# Side-chain swaps in a nanobody against a STAS/SEC14 domain-containing protein

The target is a STAS/SEC14 domain-containing protein: MIRKLSTSTENIIEYEVDDTLTEEENKEVLDELKTVINQYGKIKILVRLNEMAGVELSAIDDRLAFTKEHLSDIEKYAIVSDGNLTEYISKLADKMTEMDMRHFAKDEEKIARSWIRD

The starting nanobody, numbered sequentially along its chain, is: QWQLVESGGGLVQAGGSLRLSCTASGFTFRDLIMGWYRQTAGNEREWVALMDSNGYAVYADSVKGRFTISRDNAKNTVYLQMNSLKPEDTAVYYCTAINTRRSGERLKLYWGQGTPVTVSS

Modelled complex:
């Protein structure tokens, strides 16, 4: 389950993930991100991960393809979570060295949002 | 001045076992998520196993039940016990570290130089 947050604006896209991100939901998110990249050139992403949110295995291939195509188009990536990041990181780790990706605790979400807009 | 130094790779016959070791220096080891990635010929690096500072471990589906990650914080060392090895496990195995101590800092994945593992049929 993923939803776009009302704090999203222009090239800043903010999501909340409450459960497993399905392949279908992931494709919709990636299509939206491509549209915003085409319009603004570069984007900034914030993801609020509630609990131990996960990603379906079938969505991983689509995320990898998108990431390879658009690495330079993602300027900042904030992960907001109090949960254990180890499983989430396992699926993204190779890409962490190529963008400014940061983790914030849930009580630091306002700091994360400020950093994104900076 | 950090280092990740792998050892324990080599040639082994299918069905056999190997134990990889990685010693970390220049880090506060207790703050690290430690792990192992591998790269097969012609492919991108892929995740194998990660372990956080509390000993919580996650494994790629392809190695679950055959590989075990462990760590010794007193020796700043992470291990990968690889059992029931298959030819498909042939790869260069990389030790990795991720420092997650400071909220709000850039996440960074640190890589060792890699240790080759060959599993003959």
């Amino acid at each position: 389950m993923i939803r776009k947050l009302s704090t999203s604006t222009e090239n800043i896209i903010e999501y909340e993930v409450d459960d497993t991100l399905t392949e279908e939901e992931n494709k919709e998110v990636l299509d939206e991100l491509k549209t915003v990249i085409n319009q603004y050139g570069k984007i900034k992403i914030l993801v609020r991960l509630n609990e131990m949110a996960g990603v379906e295995l079938s969505a991983i291939d689509d995320r990898l393809a998108f990431t390879k195509e658009h690495l330079s188009d993602i300027e900042k990536y904030a992960i907001v979570s109090d949960g254990n990041l180890t499983e989430y990181i396992s699926k993204l780790a190779d890409k962490m060295t190529e963008m400014d990706m940061r983790h914030f605790a849930k009580d630091e979400e306002k700091i994360a949002r400020s950093w994104i807009r900076d | 001045q950090w280092q990740l130094v792998e050892s324990g790779g080599g040639l082994v016959q299918a069905g056999g076992s190997l134990r990889l070791s990685c010693t970390a220096s220049g880090f506060t080891f207790r703050d690290l998520i430690m792990g192992w990635y591998r790269q097969t010929a012609g492919n991108e690096r892929e995740w194998v196993a990660l372990m956080d500072s509390n000993g919580y471990a996650v494994y790629a589906d392809s190695v679950k039940g055959r590989f075990t990650i462990s760590r010794d914080n007193a020796k700043n060392t992470v291990y990968l016990q690889m059992n029931s090895l298959k030819p498909e496990d042939t790869a260069v195995y990389y030790c990795t570290a991720i420092n997650t101590r400071r909220s709000g800092e850039r996440l960074k994945l640190y890589w060792g130089q890699g240790t080759p593992v060959t599993v003959s049929s």

All structures and binding outcomes here are computer predictions, not measurements.

## Trial 1: Ser103Tyr

Ser103, in the binder's CDR3 loop, hydrogen-bonds to target Glu108. Does Ser103Tyr raise predicted binding?

It doesn't; predicted binding is about flat, so the starting design remains the template, the best design so far. The tyrosine lies against target Phe104, Glu108 and Ile111, and this packing may just offset the lost hydrogen bond.

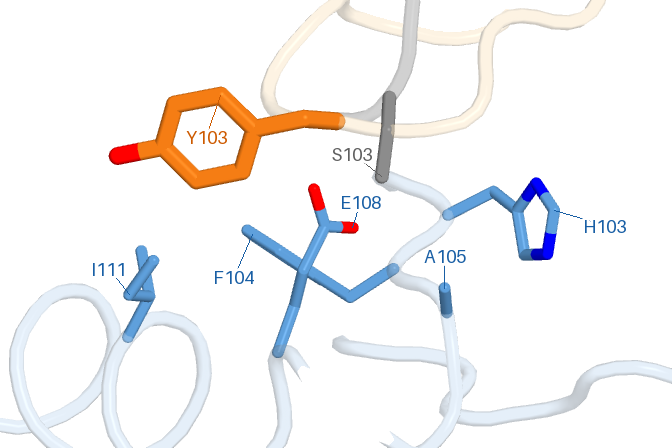
Ser103Tyr, with the old side chain in gray, the new one in orange, and target residues including Phe104, Glu108 and Ile111 in blue. In every panel, a dashed line is a polar contact in that particular model; a bond that most other predictions lack is treated as absent in the text.

## Trial 2: Arg106Tyr and Leu109Tyr

In CDR3, Arg106 hydrogen-bonds to the backbone of target Thr97 and Met99 and rests against Asp100. Binder Leu109 touches target Ala93 and Asp94. Would the variant with Arg106Tyr and Leu109Tyr be preferred over the template?

No, the template is predicted to bind better and stays. The variant cannot be placed reliably on the target. Losing arginine's hydrogen bonds is a plausible cause, but either swap could be responsible.

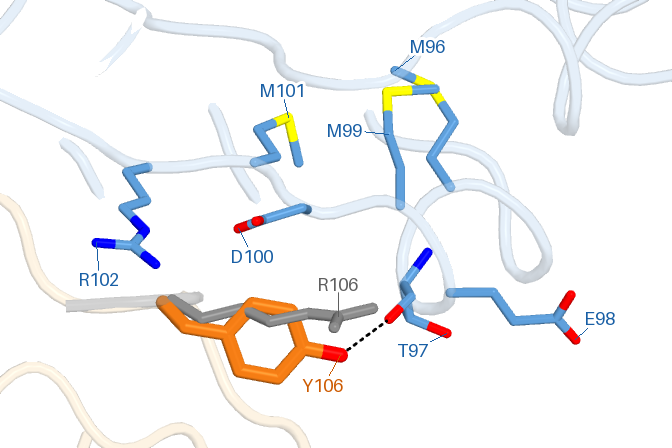
Arg106Tyr beside target Thr97, Met99 and Asp100.

## Trial 3: Tyr56Lys and Arg106Pro

Tyr56, in CDR2, leans on target Asn84, while binder Arg106 reaches the backbone of target Thr97 and Met99. Where does the variant with Tyr56Lys and Arg106Pro stand relative to the template?

It falls behind in predicted binding and is dropped. Its position on the target is uncertain. Proline cannot donate arginine's hydrogen bonds and lysine lacks tyrosine's flat packing surface, so both may contribute.

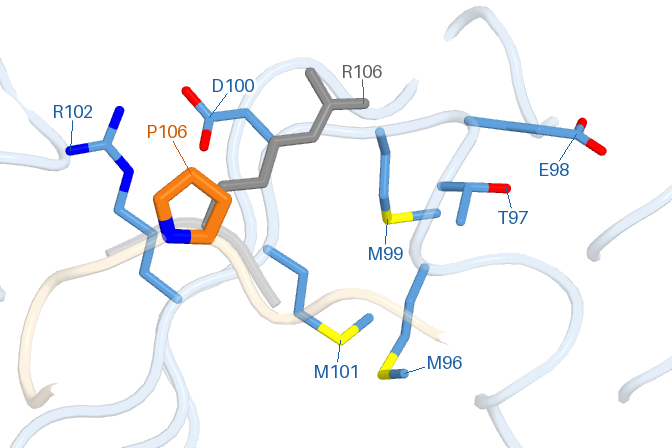
Arg106Pro alongside the target stretch from Met96 to Arg102.

## Trial 4: Gly104Leu

The backbone of CDR3 Gly104 hydrogen-bonds to target Arg102 and to the backbone of target His103. Can you say whether Gly104Leu raises predicted binding?

It doesn't; the prediction hardly moves, and the template is kept. Leucine retains the bond to target Arg102 and meets Phe104 and Ile111, but loses the His103 bond. Binder Arg106 adds a bond to the backbone of target Met96. The gains and the loss seem to cancel.

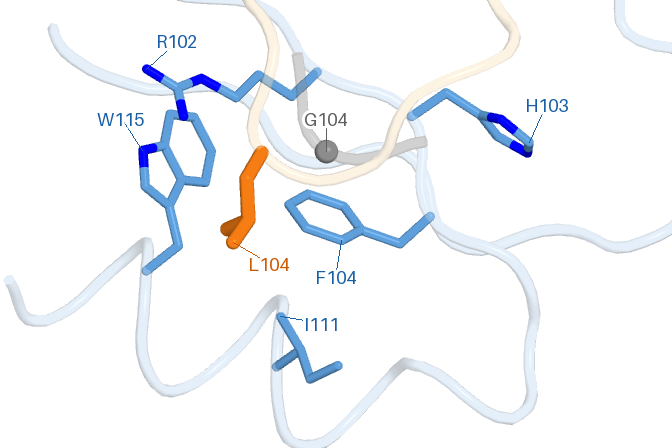
Gly104Leu near target Arg102, His103, Phe104 and Ile111.

## Trial 5: Gly104Asp and Arg106Ile

Binder Gly104 bonds to target Arg102 and His103, and binder Arg106 to target Thr97 and Met99. Would a design carrying Gly104Asp and Arg106Ile be favored for engaging the target?

No, the template is expected to bind far better. No dependable binding arrangement emerges for the variant. Isoleucine's side chain cannot hydrogen-bond, and aspartate adds a charge while restricting the backbone, so together they may loosen the loop's hold.

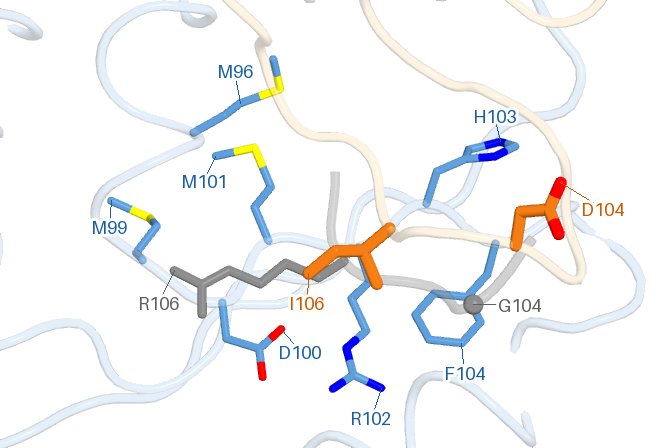
Gly104Asp and Arg106Ile, with the variant laid onto the template's pose, near target Met99, Asp100, Arg102 and His103.

## Trial 6: Ser103Gly and Leu107Arg

Binder Ser103 bonds to target Glu108. Leu107, also in CDR3, nestles against target Met96 and Met101 and pairs backbone to backbone with Met101. Where do Ser103Gly and Leu107Arg leave the design relative to the template?

They leave it far behind in predicted binding, with no trustworthy contacts to inspect. Placing a charge against two methionines is probably costly, although glycine also gives up serine's hydrogen bond. Neither swap is kept.

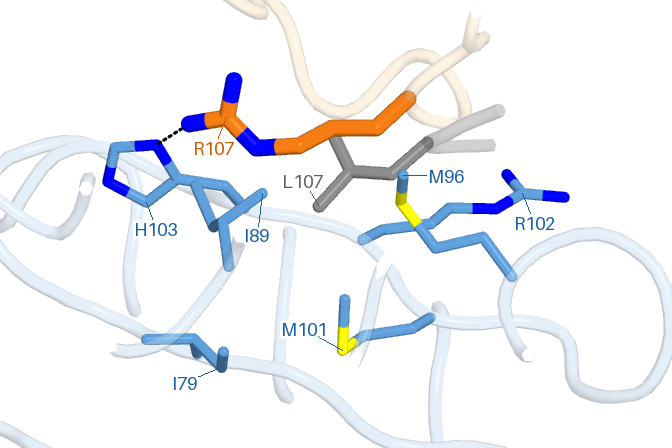
Leu107Arg among target Ile79, Ile89, Met96 and Met101.

## Trial 7: Asp52Tyr and Leu107Ile

Asp52, in CDR2, hydrogen-bonds to target Asn84, and binder Leu107 sits against target Met96 and Met101. Do Asp52Tyr and Leu107Ile together raise predicted binding?

They don't; they lower it sharply, and the template stays. The variant has no reliable placement. Tyrosine may crowd the Asn84 site, or isoleucine, which branches next to the backbone, may fit poorly where leucine sits. The paired swap cannot separate these possibilities.

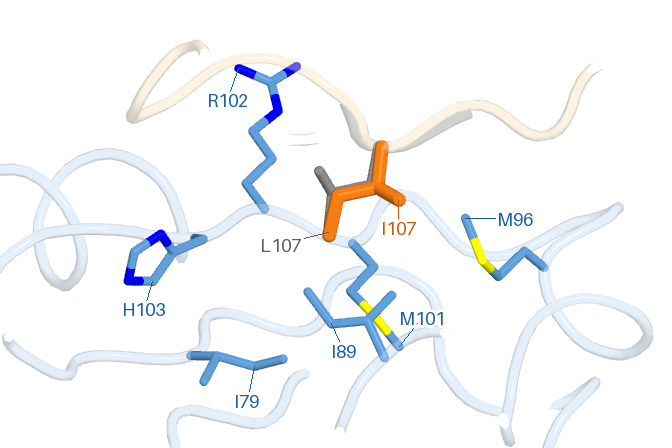
Leu107Ile with target Ile89, Met96, Met101 and His103.

## Trial 8: Arg101Lys and Ser103Thr

In CDR3, Arg101 makes no lasting contact with the target, and Ser103 bonds to target Glu108. Would the variant with Arg101Lys and Ser103Thr be preferred over the template?

Yes, it is predicted to bind better and becomes the template. Thr103 keeps the Glu108 bond and adds packing against target His103 and Phe104, while binder Tyr56 gains contact with target Thr86. Threonine's extra methyl group is a plausible reason. Lys101 has no steady partner on the target, but an indirect contribution remains possible.

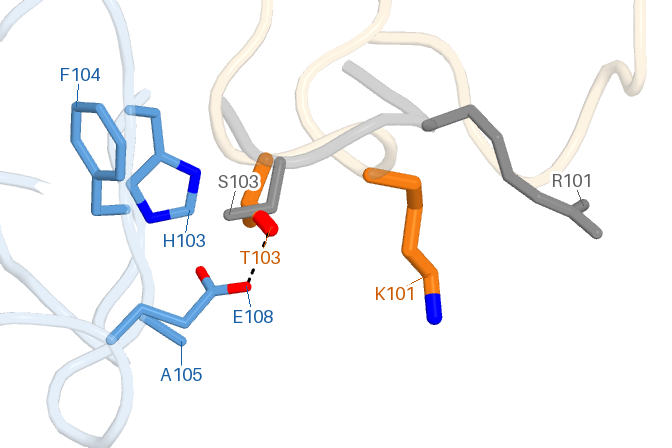
Ser103Thr and Arg101Lys, shown with target His103, Phe104, Ala105 and Glu108.

## Trial 9: Arg102Pro

The binder's own Arg102, in CDR3, has no consistent contact with the target. Where does the Arg102Pro variant stand relative to the template?

It moves ahead in predicted binding and is the new template. Proline makes no steady contact either. Elsewhere, framework Tyr37 now touches target Asp94 and bonds to its backbone. The binder also loses the bond from Asp52 to target Asn84, the contact of Tyr56 with target Thr86, and the bond from the Thr100 backbone to target His103. These mixed changes do not explain the gain; proline may stiffen CDR3 in a useful shape.

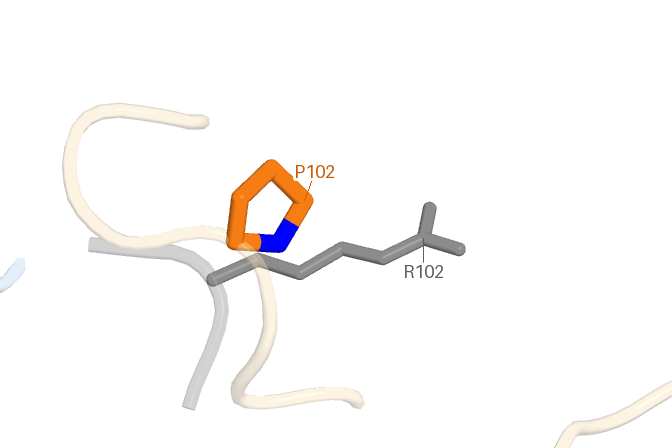
Arg102Pro in the binder, with no target residue close enough to be drawn.

## Trial 10: Thr103Ser and Leu109Met

In this template, binder Thr103 touches target His103 and bonds to Glu108, and binder Leu109 rests on target Asp94. Do Thr103Ser and Leu109Met raise predicted binding?

They don't; they lower it, and both are discarded. Serine keeps the Glu108 bond without the His103 packing, and methionine shifts onto target Ala93 and Met96. Binder Tyr37 loses its bond to target Asp94, while binder Asp52 regains target Asn84. The missing methyl group may matter, in keeping with trial 8, but neither trial isolates it.

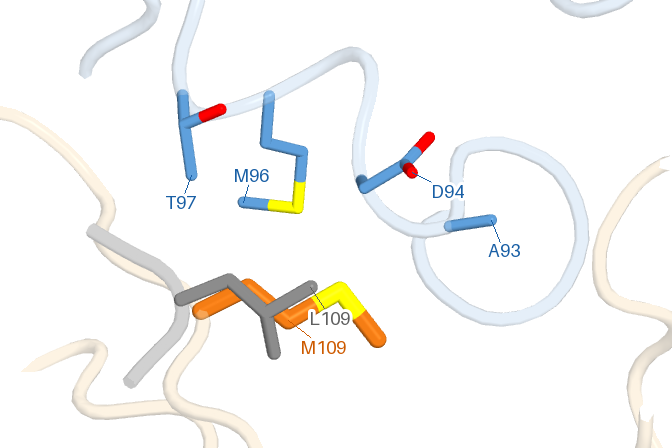
Leu109Met beside target Ala93, Asp94, Met96 and Thr97.

## Trial 11: Leu109Gln

Binder Leu109 lies against Asp94 in a target helix. Would the Leu109Gln variant be preferred for engaging the target?

No; neither is predicted to bind better, so leucine stays. Glutamine only grazes target Ala93, Asp94, Met96 and Thr97. The bond from binder Tyr37 to Asp94 disappears, while binder Ile98 and Thr100 pick up target Ile89 and Leu85, respectively. This added packing may make up for the losses.

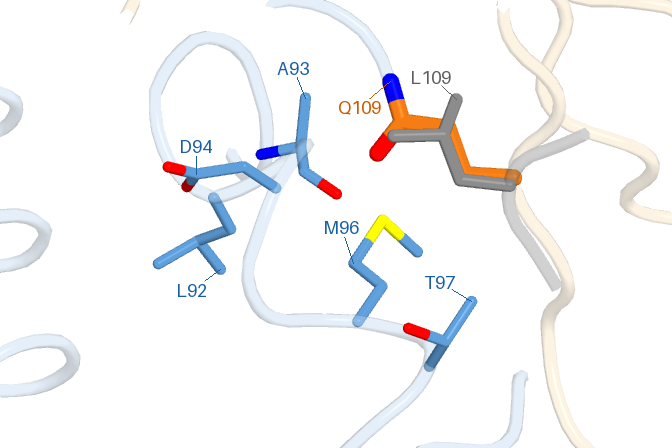
Leu109Gln near target Leu92, Ala93, Asp94, Met96 and Thr97.

## Trial 12: Leu107Tyr

Binder Leu107 now contacts target Met96, Met101, Arg102 and His103, with its backbone still paired to Met101. How does the Leu107Tyr variant compare with the template?

It lands far behind in modelled binding and is set aside. Tyrosine keeps the backbone pairing and most of the packing, trades target Arg102 for Ile89, and hydrogen-bonds to His103. Binder Asp52 regains target Asn84, and framework Trp47 loses target Lys91. The contacts do not account for so large a drop. Perhaps a rigid ring with a polar tip is hard to accommodate here.

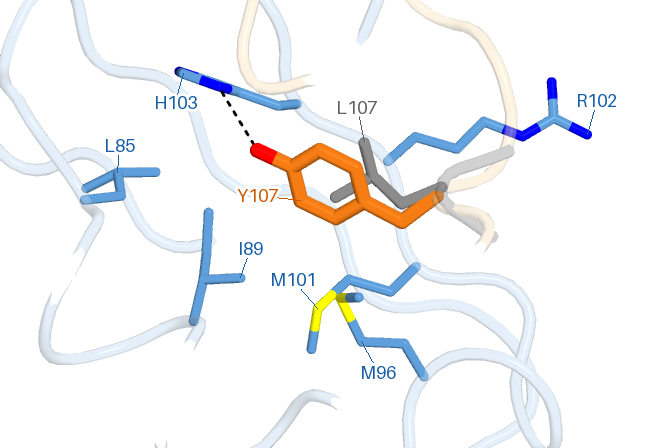
Leu107Tyr among target Ile89, Met96, Met101 and His103.

## Trial 13: Leu109Asn

Binder Leu109 leans on target Asp94. Is Leu109Asn expected to raise binding?

It isn't; predicted binding falls, and the template is unchanged. Asparagine bonds to the backbone of target Ala93. Binder Tyr37 moves onto Ala93 too, losing both its bond and its packing with Asp94, while binder Asp52 and Val58 gain target Asn84 and Thr86, respectively. Since glutamine is tolerated, asparagine's shorter reach is a likelier problem than its polarity.

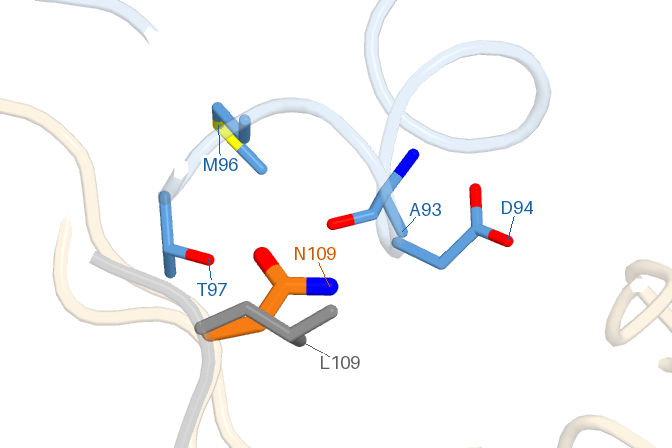
Leu109Asn next to target Ala93, Asp94, Met96 and Thr97.

## Trial 14: Glu105Gln

Glu105, in CDR3, only brushes target Met101, Arg102 and His103. Would the Glu105Gln variant be favored over the template?

No; the two are about level in predicted binding, and glutamate stays. Glutamine makes the same faint contacts, which suggests that the negative charge contributes little despite the nearby target arginine.

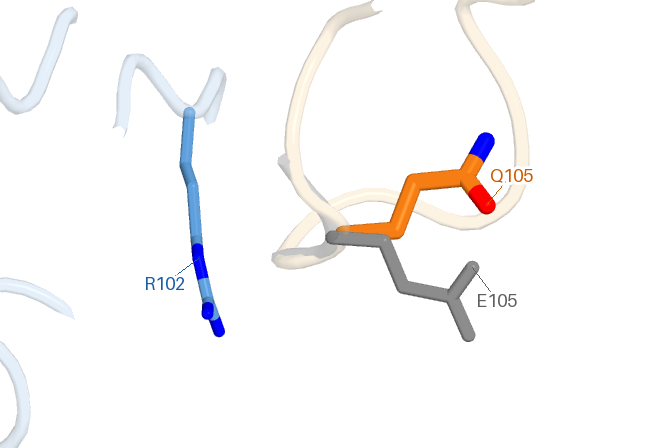
Glu105Gln beside target Arg102.

## Trial 15: Asp52Glu and Leu109Gly

Binder Asp52 makes only glancing contact with target Asn84 and Thr86, and binder Leu109 touches target Asp94. Where does the variant with Asp52Glu and Leu109Gly stand?

It trails the template in predicted binding and is not kept. Glu52 packs against target Thr86 and bonds to its side chain and backbone, while binder Ile33 loses that residue. Gly109 scarcely reaches target Met96 and Thr97. In the framework, Tyr37 bonds to the backbone of target Ser90 and touches Ala93, and binder Arg45 forms a salt bridge with target Asp94. Lost nonpolar packing may outweigh the new polar contacts, though neither swap can be blamed alone.

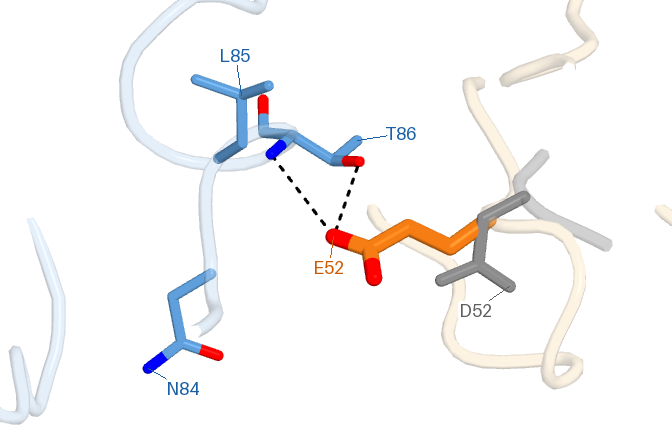
Asp52Glu with target Asn84, Leu85 and Thr86.

## Trial 16: Ile33Phe and Leu107Met

Ile33, in CDR1, touches target Thr86, and binder Leu107 contacts target Met96, Met101, Arg102 and His103. Do Ile33Phe and Leu107Met raise predicted binding?

They do, and both are carried forward. Phe33 spans target Thr86 and Ile89, while Met107 keeps leucine's backbone pairing and all its packing partners except His103. Binder Leu50 gains target Ile89, and binder Asp52 touches and bonds to target Thr86. Binder Trp47 loses target Lys91, and binder Tyr56 loses a bond to target Glu87. The ring may cover the helix more fully while flexible methionine adapts to its nonpolar site, but their separate effects are unknown.

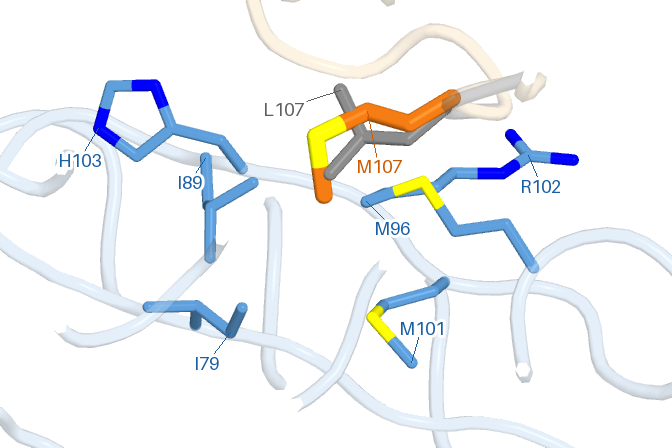
Leu107Met among target Ile89, Met96, Met101 and Arg102.

## What this target wants from a binder

The best design overall carries Ile33Phe, Arg101Lys, Arg102Pro, Ser103Thr and Leu107Met, and is predicted to bind far better than the start, with a confidently modelled interface.

Its sequence is: QWQLVESGGGLVQAGGSLRLSCTASGFTFRDLFMGWYRQTAGNEREWVALMDSNGYAVYADSVKGRFTISRDNAKNTVYLQMNSLKPEDTAVYYCTAINTKPTGERMKLYWGQGTPVTVSS

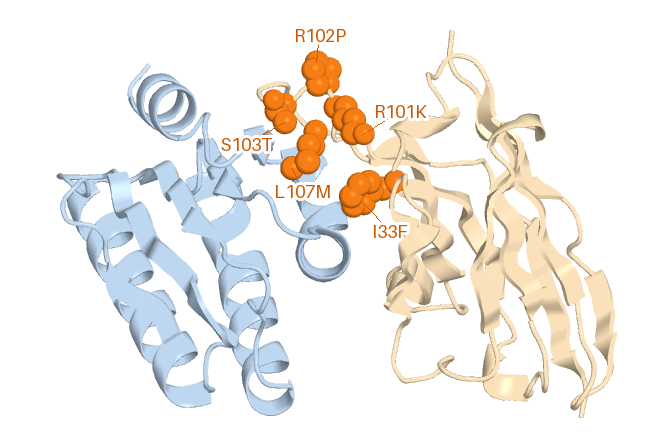
The final complex, with the target in pale blue, the binder in pale orange, and side chains that differ from the start as orange spheres.

The predictions favor a CDR3 that pairs with the target's strand, through backbone bonds from binder Gly104 to target His103 and from binder Met107 to target Met101. They favor leucine or methionine at binder position 107, against target Met96 and Met101, and arginine at 106 to reach the target backbone. Threonine at binder position 103 combines packing with a bond to target Glu108, and proline at 102 helps without steady contact. At 109, leucine and glutamine do about equally well.

Around target Thr86, Ile89 and Ser90, the favored surface is largely aromatic and nonpolar: binder Phe33, Trp47, Leu50, Tyr56 and Val58, with Asp52 supplying hydrogen bonds.

The predictions argue most directly against tyrosine at binder position 107 and asparagine at 109. Replacing Arg106, or putting arginine or isoleucine at 107, also looks unfavorable, though that evidence comes only from paired swaps.